Designing an antibody against steroid Delta-isomerase

The target is steroid Delta-isomerase from Actinomycetes: MPSRDEICAVVDSYVKLLGSHQIDELMELFHQGAVQHEPVGVRTNRGFDEIRAFFAESEDTPFTVSLLTPVTVVGKFAAMQMRVEREGLEDFASTDLFEFDDNCKILSITAVPDIKALIP

The starting antibody Fv, with each chain numbered sequentially, is: VH: QVQLVQSGAEVKKPGASVKVSCKASGYGFFFYNIHWVRQAPGQGLEWIGYIDILDNETYYNQKFKNRVTMTRDTSTSTAYMELSRLRSEDTAVYYCARVPSTREDKFKGMDIWGQGTTLTVSS VL: DIQMTQSPSSLSASVGDRVTITCKASQSLRYDGKNYLNWYQQKPGKAPKLLIYAASTLQSGVPSRFSGSGSGTDFTLTISPVQAEDFATYYCQQGYDEPLTFGAGTKLELK

Structure prediction before any mutation:
């Protein structure tokens, strides 16, 4: 059973590694059979190969990410909202829900990106 | 590198259909829309429509509404345009181009274009 | 539909010249303080290339000898000084309302 502090550390690491495009390190946060719903209802990536391919799609388009909300935790689940910044484009938000295994590896991410919502 | 790569040239007879592909790479596919624009020989540019990649909604120039279908496959980052009931006036180069999705109902510039797909419609 | 009128339809210039191309929209392209007018360059056999968006903002990687000005219905693309690689066709395009429309183009030729 991962602790709240362990879960928060993994989510903070996810945001940092995503924003710096460190894909090898980012993949170390995931369980090998993890499932990524990104965006939810649009695309599902299953396992390391598909999740890695998803992160590699933005390889030539740098962006930065930062938390808009604290990380909230119940049991083996966490949620947060992050700001995504891209040069010359409007910022947008994604609300992400994480599920973790007993070793604090990401079992799933469900992402709700919203390009149209106003963010502060 | 950010790019849009289109399928190869097509030769069709009147009454047939054509489906052109546009494969995106180097950027987050669902954060941009794909527009389609054509250019008849020696002529200017004509907008056909676009597909919103995130929500899968399509918006067509009324001129083409009954003959065009735009689709996308998010697992391959590919957009498609199918034009049916072809006639000689459809002879043109067909381009895909990306436009950032925004919260406004106005359109930013088409900053990346595919290389174009030449369609010849002749009997 | 918003009509886009470009002038001139063609012009000749020498390397080093200052060239202006105009674009007039049949209605204002201004919304919420922004002008939804783009400029493209197209060379024969190639896709168009975005030069200017929002009437006056230079696209990344485009040389500063290209500039855009104007507001509302009247817009200008300026090339100064013209270089050998600038001989091409230029299009304005409105992003204000569907259907998106382009000007008929302005061909810039070597004198």
């Amino acid at each position: 059973m991962p602790s709240r502090d362990e879960i928060c550390a993994v989510v903070d690491s996810y945001v940092k590694l995503l924003g710096s495009h460190q894909i090898d390190e980012l993949m170390e946060l995931f369980h090998q059979g993890a499932v990524q719903h990104e965006p939810v209802g649009v695309r599902t990536n299953r396992g390391f190969d598909e999740i890695r391919a998803f992160f590699a799609e933005s390889e030539d388009t740098p962006f930065t990410v930062s938390l808009l909300t604290p990380v909230t935790v119940v049991g083996k689940f966490a949620a947060m909202q992050m700001r995504v910044e891209r040069e010359g484009l409007e910022d947008f938000a994604s609300t992400d829900l994480f599920e973790f295994d007993d070793n604090c590896k990401i079992l799933s991410i469900t992402a709700v990106p919203d390009i149209k919502a106003l963010i502060p | 590198q950010v790019q849009l790569v289109q399928s190869g040239a097509e030769v069709k007879k009147p009454g047939a259909s054509v489906k052109v592909s546009c494969k995106a790479s180097g950027y987050g596919f669902f954060f941009y829309n794909i527009h389609w624009v054509r250019q008849a020989p020696g002529q200017g540019l004509e907008w056909i429509g676009y597909i919103d990649i995130l929500d899968n909604e399509t918006y067509y120039n009324q001129k083409f509404k009954n003959r065009v279908t735009m689709t996308r496959d998010t697992s391959t980052s590919t957009a498609y345009m199918e034009l049916s009931r072809l006639r000689s006036e459809d002879t043109a180069v067909y381009y895909c181009a990306r436009v950032p999705s925004t919260r406004e109902d106005k359109f930013k510039g088409m900053d990346i274009w595919g290389q174009g797909t030449t369609l010849t419609v002749s009997s | 539909d918003i009509q886009m009128t470009q002038s001139p339809s063609s012009l000749s210039a020498s390397v080093g010249d200052r060239v202006t191309i105009t674009c007039k929209a049949s209605q204002s392209l201004r919304y919420d303080g922004k002008n939804y007018l783009n400029w493209y360059q197209q060379k024969p056999g190639k896709a168009p290339k975005l030069l200017i968006y929002a009437a006056s903002t230079l696209q990344s990687g485009v040389p500063s000898r290209f500039s855009g000005s104007g507001s509302g219905t009247d817009f200008t693309l300026t090339i100064s000084p013209v270089q050998a690689e600038d001989f091409a066709t230029y299009y304005c395009q409105q992003g204000y309302d569907e259907p998106l429309t382009f000007g008929a183009g302005t061909k810039l030729e070597l004198k």

Every structure and outcome described here is computed, and none comes from a measurement.

The first trial changes heavy-chain glycine 28 to tryptophan and phenylalanine 31 to tyrosine, both in CDR-H1, and is computed to be favorable. Gly28 only grazes the target, whereas Trp28 lies against target Phe54, Glu57, Ser58 and Phe63 and hydrogen-bonds to the Phe54 backbone. Tyr31 keeps the contact with target Phe92 and adds Pro113 and Ile115. Burying more nonpolar surface probably outweighs the contacts lost elsewhere, though neither mutation can be credited alone. This design becomes the baseline.

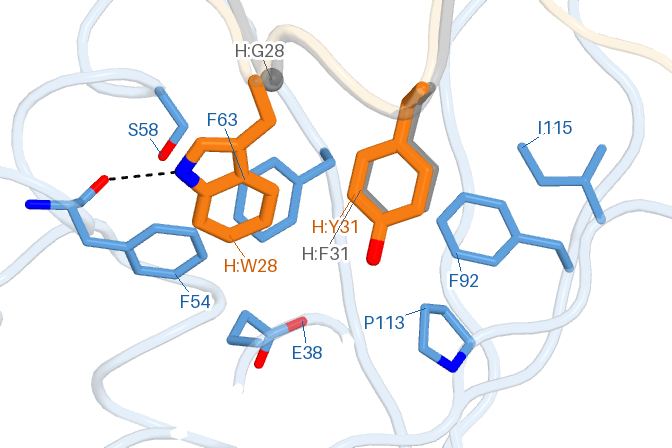
Heavy-chain glycine 28 to tryptophan and phenylalanine 31 to tyrosine, with old side chains gray, new ones orange, and target residues, including Phe54, Phe63 and Phe92, blue. Each close-up shows one of several predicted models, with close polar atoms joined by dashes; the text goes by what most predictions agree on, which may be fewer bonds.

In the second trial, heavy-chain tyrosine 27 to lysine and tyrosine 31 to aspartate bring a large predicted loss. Lys27 still bonds to target Glu57 through its backbone and adds a salt bridge to Glu59, while Asp31 pairs with target Arg86. However, the ring's packing against target Phe92, Pro113 and Ile115 disappears, as do hydrogen bonds to Phe54, Asp60 and Thr61. Charged groups are costly to strip of water, so the salt bridges may be poor compensation. The baseline stands.

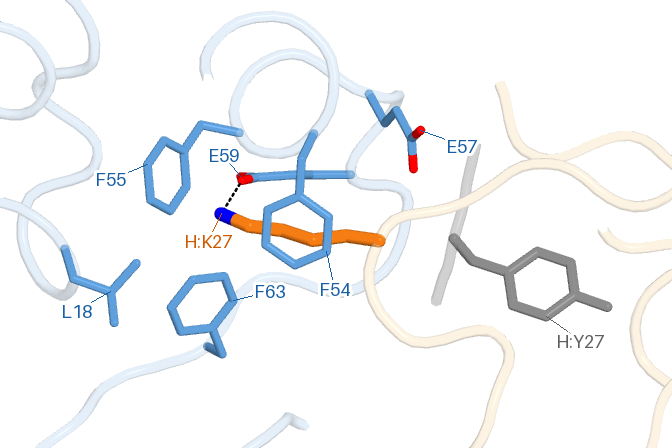
Heavy-chain tyrosine 27 to lysine near target Phe54, Glu57 and Glu59, with the old binder overlaid on the new pose.

The third trial, heavy-chain aspartate 52 to asparagine in CDR-H2, leaves predicted affinity about the same. Neither residue makes a steady contact with the target, which may be why removing the charge matters little. The mutation is not kept.

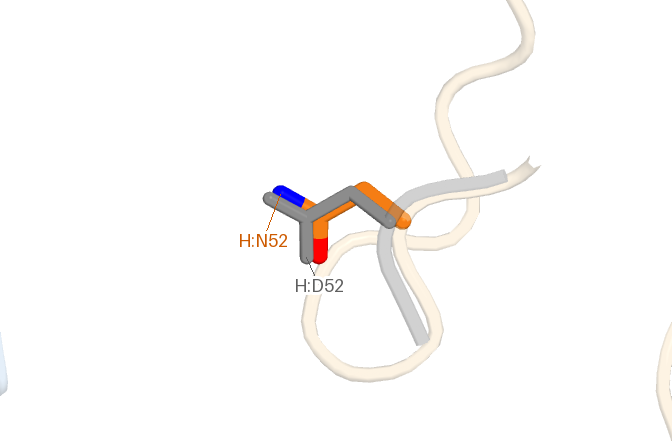
Heavy-chain aspartate 52 to asparagine, with no target residue close enough to draw.

Next come heavy-chain serine 101 to glutamine and glycine 109 to arginine, both in CDR-H3, and predicted affinity is higher. Gln101 rests against target Ile115, as serine does. Arg109 reaches the backbone of target Gly88 with a hydrogen bond, where glycine has no lasting contact, although heavy-chain Lys108 leaves target Leu89. The longer reach of either side chain could be responsible. Both enter the baseline.

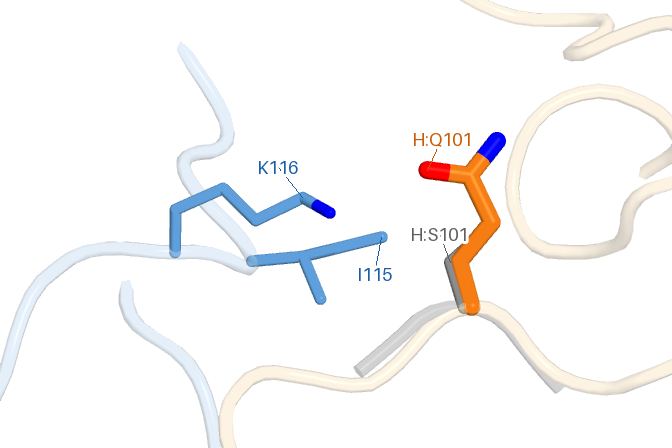
Heavy-chain serine 101 to glutamine beside target Ile115 and Lys116.

The fifth trial pairs heavy-chain arginine 109 to lysine with light-chain serine 60 to asparagine, in CDR-L2, and is predicted to be tolerated, with little change. Lys109 loses the bond to target Gly88, while Asn60 turns a glancing contact with target Glu87 into a hydrogen bond. The effects may cancel, or both may be small. Neither mutation is carried forward.

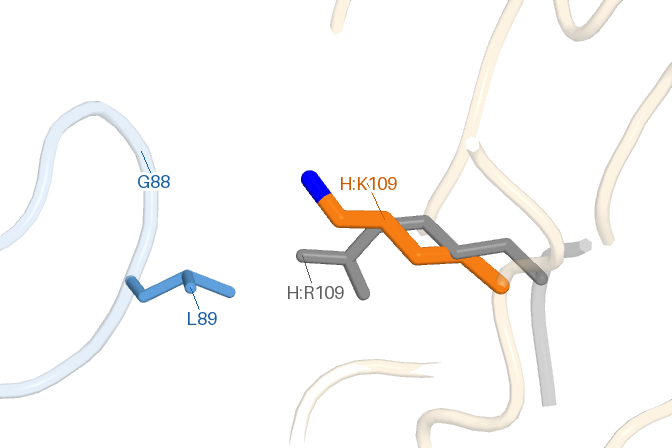
Heavy-chain arginine 109 to lysine near target Gly88 and Leu89.

Light-chain serine 60 to histidine, the sixth trial, is computed to be neutral. Both side chains merely brush target Glu87, suggesting a peripheral position. The baseline keeps serine.

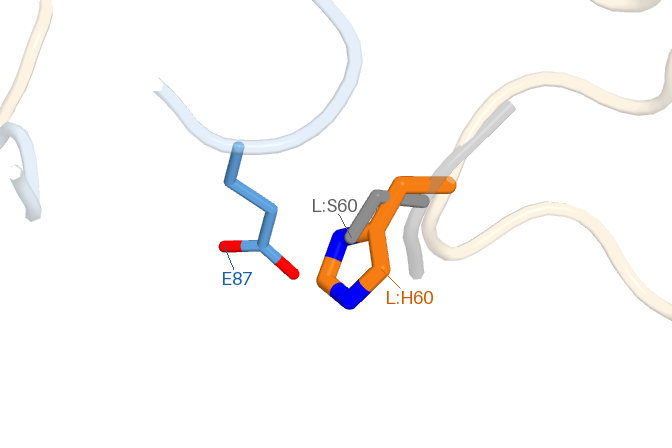
Light-chain serine 60 to histidine near target Glu87.

With heavy-chain glutamine 101 to alanine and arginine 109 to glycine, in the seventh trial, predicted affinity is lower. Ala101 scarcely reaches target Ile115, and Gly109 loses the bond to target Gly88. The backbone of heavy-chain Arg103 also releases target Glu90. Shortening both side chains seems to loosen the loop's hold, and the baseline is retained.

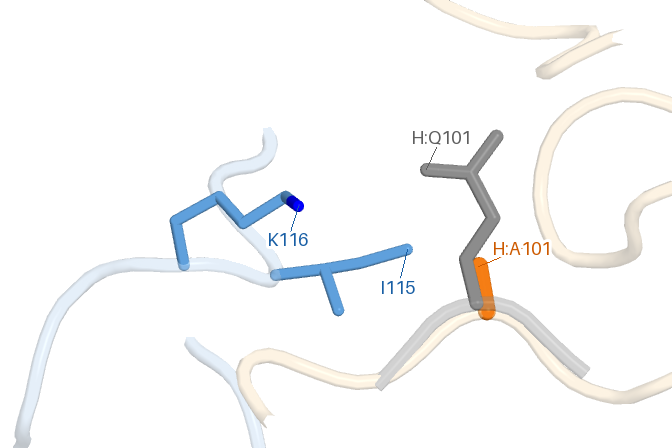
Heavy-chain glutamine 101 to alanine beside target Ile115 and Lys116.

The eighth trial, heavy-chain leucine 54 to tyrosine in CDR-H2 and threonine 102 to serine in CDR-H3, is predicted to be severely damaging. Leu54 sits against target Pro39, but Tyr54 lies on target Ile115 and Lys116 instead. Ser102 hydrogen-bonds to target Glu90, which threonine only skims, and heavy-chain Asp52 and Asp55 gain salt bridges to target Lys116. Leaving Pro39 may hurt, but the contacts do not explain so large a loss. Both mutations are dropped.

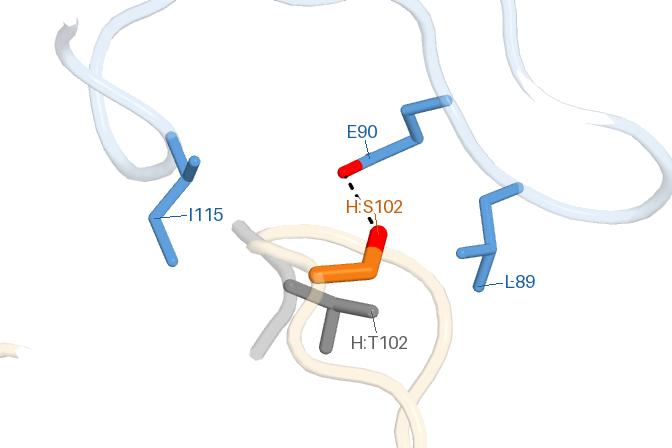
Heavy-chain threonine 102 to serine among target Leu89, Glu90 and Ile115.

Heavy-chain tyrosine 31 to glycine and arginine 103 to threonine make up the ninth trial, and predicted affinity is much lower. Gly31 bonds through its backbone to target Arg86 but has no side chain to cover Phe92, Pro113 and Ile115. Heavy-chain Trp28 shifts onto that patch and loses its bond to target Phe54. Thr103 still touches target Lys116, but lacks arginine's contact with Leu118 and its bonds to Glu90 and Ala117. Either loop could account for the loss, and the baseline stays.

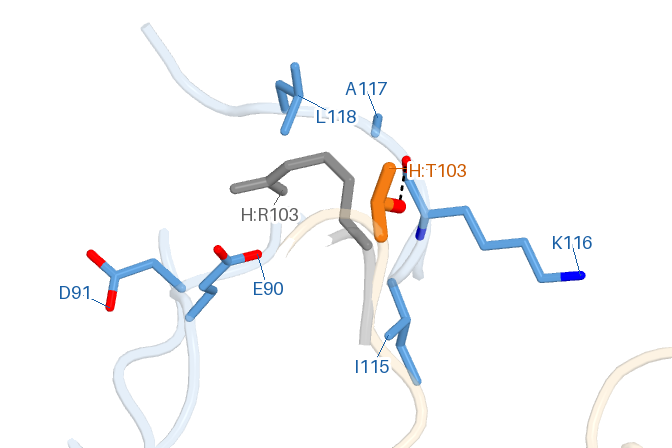
Heavy-chain arginine 103 to threonine near target Glu90, Lys116, Ala117 and Leu118.

The tenth trial, heavy-chain tyrosine 31 to leucine, gives a predicted gain. Leu31 keeps the contacts with target Phe92 and Ile115, while neighboring heavy-chain Phe30 takes over target Pro113. As the only mutation, leucine gets the credit: a smaller hydrophobic side chain appears to cover this patch while leaving its neighbor room. Leu31 joins the baseline.

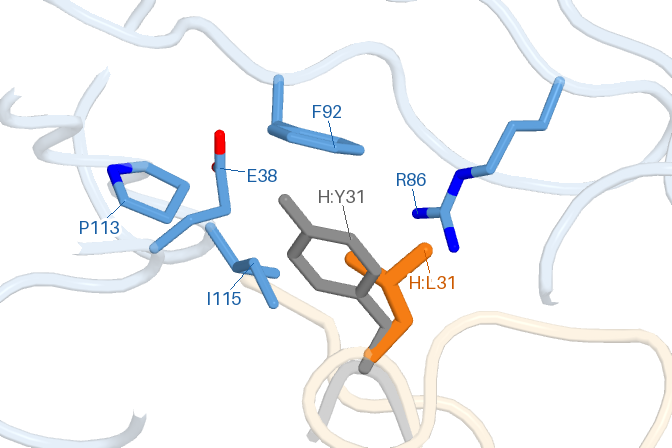
Heavy-chain tyrosine 31 to leucine beside target Phe92, Pro113 and Ile115.

The eleventh trial combines heavy-chain tryptophan 28 to valine with glutamate 104 to lysine and is computed to be unfavorable. Trp28 now spans target Leu18, Phe54, Glu57, Ser58 and Phe63, whereas valine reaches only Ser58. In CDR-H3, residue 104 keeps its backbone bond to target Glu90 despite the charge reversal. Losing the indole ring is therefore the likelier cause, and the pair is set aside.

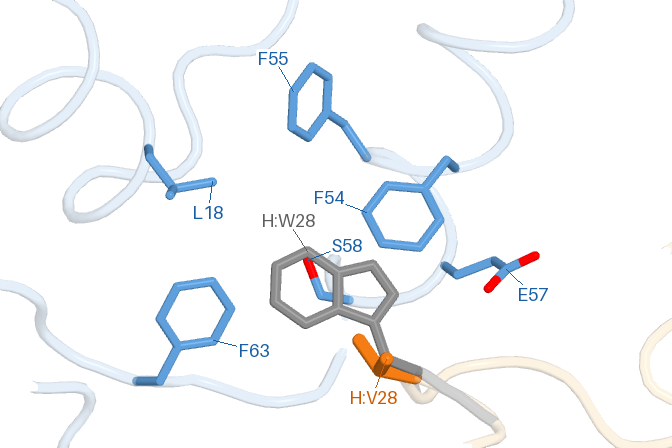
Heavy-chain tryptophan 28 to valine near target Leu18, Phe54, Ser58 and Phe63.

In the twelfth trial, heavy-chain tryptophan 28 to tyrosine and arginine 103 to glutamate produce a large predicted loss. Tyr28 preserves much of the packing, but misses target Leu18 and hydrogen-bonds to Ser58 instead of the Phe54 backbone. Glu103 loses target Lys116 and Ala117 and brings a negative charge near target Glu90, which may repel it. The baseline is unchanged.

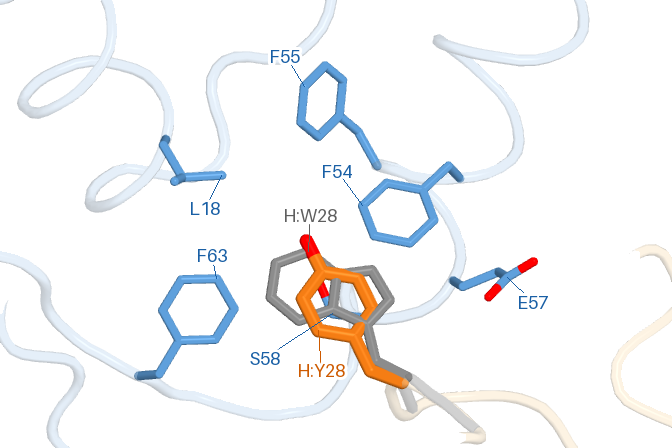
Heavy-chain tryptophan 28 to tyrosine near target Leu18, Phe54, Ser58 and Phe63.

Heavy-chain tyrosine 27 to leucine with leucine 31 to phenylalanine, the thirteenth trial, is predicted to be damaging. Leu27 trades a backbone bond with target Glu57 for packing against Phe54, Ser58 and Phe63, and Phe31 adds target Pro113 and Asp114. Heavy-chain Trp28 gains contacts too, but heavy-chain Val2 and Gly26 let go of target Asp60 and Thr61. The extra packing seems to cost the loop its backbone alignment. Neither mutation is kept.

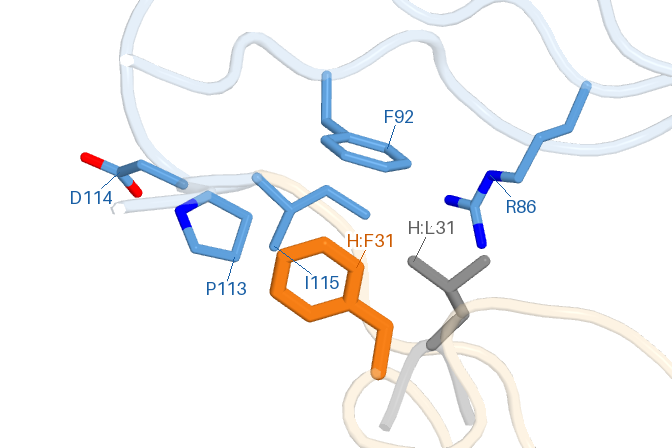
Heavy-chain leucine 31 to phenylalanine beside target Phe92, Pro113, Asp114 and Ile115.

The fourteenth trial makes heavy-chain tyrosine 27 to asparagine and arginine 109 to serine, and predicted affinity hardly moves. Asn27 preserves the backbone bond to target Glu57 and touches Thr61. Ser109 loses target Gly88, while other CDR-H3 residues gain contacts with target Arg86, Leu89 and Asp91. The Gly88 bond thus looks replaceable, but the baseline remains.

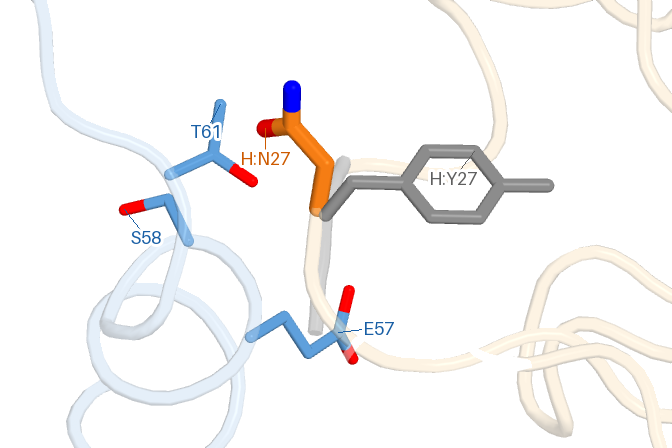
Heavy-chain tyrosine 27 to asparagine near target Glu57, Ser58 and Thr61.

The best design comes from the tenth trial, carries heavy-chain Trp28, Leu31, Gln101 and Arg109, and has a confidently modelled interface with much higher predicted affinity than the start: VH: QVQLVQSGAEVKKPGASVKVSCKASGYWFFLYNIHWVRQAPGQGLEWIGYIDILDNETYYNQKFKNRVTMTRDTSTSTAYMELSRLRSEDTAVYYCARVPQTREDKFKRMDIWGQGTTLTVSS VL: DIQMTQSPSSLSASVGDRVTITCKASQSLRYDGKNYLNWYQQKPGKAPKLLIYAASTLQSGVPSRFSGSGSGTDFTLTISPVQAEDFATYYCQQGYDEPLTFGAGTKLELK

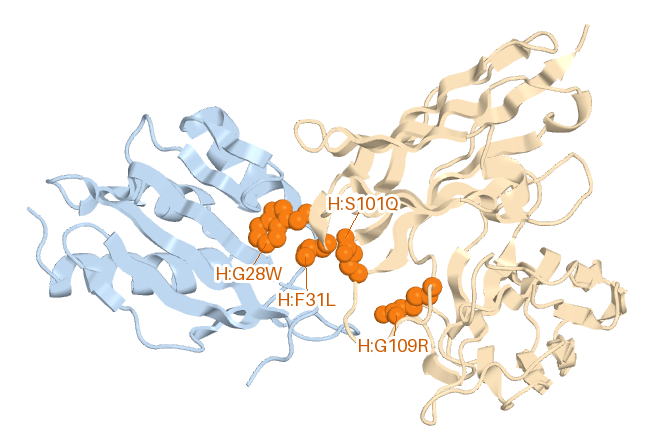
The final complex, with the target pale blue, the binder pale orange and side chains that differ from the start as orange spheres.

Against this target, the predictions favor a hydrophobic heavy-chain surface: tryptophan at 28 against target Leu18, Phe54 and Phe63, and leucine rather than tyrosine at 31 against target Phe92 and Ile115. Heavy-chain Phe30, never varied, and Leu54 cover target Pro39. Heavy-chain position 27 appears to contribute mainly through its backbone bond to target Glu57.

In CDR-H3, they favor Arg103 along target Lys116 to Leu118, and Gln101 with Arg109, although none of these is tested alone. They weigh against shrinking heavy-chain residue 28, putting aspartate or glycine at 31, replacing Arg103, and exchanging nonpolar packing for salt bridges.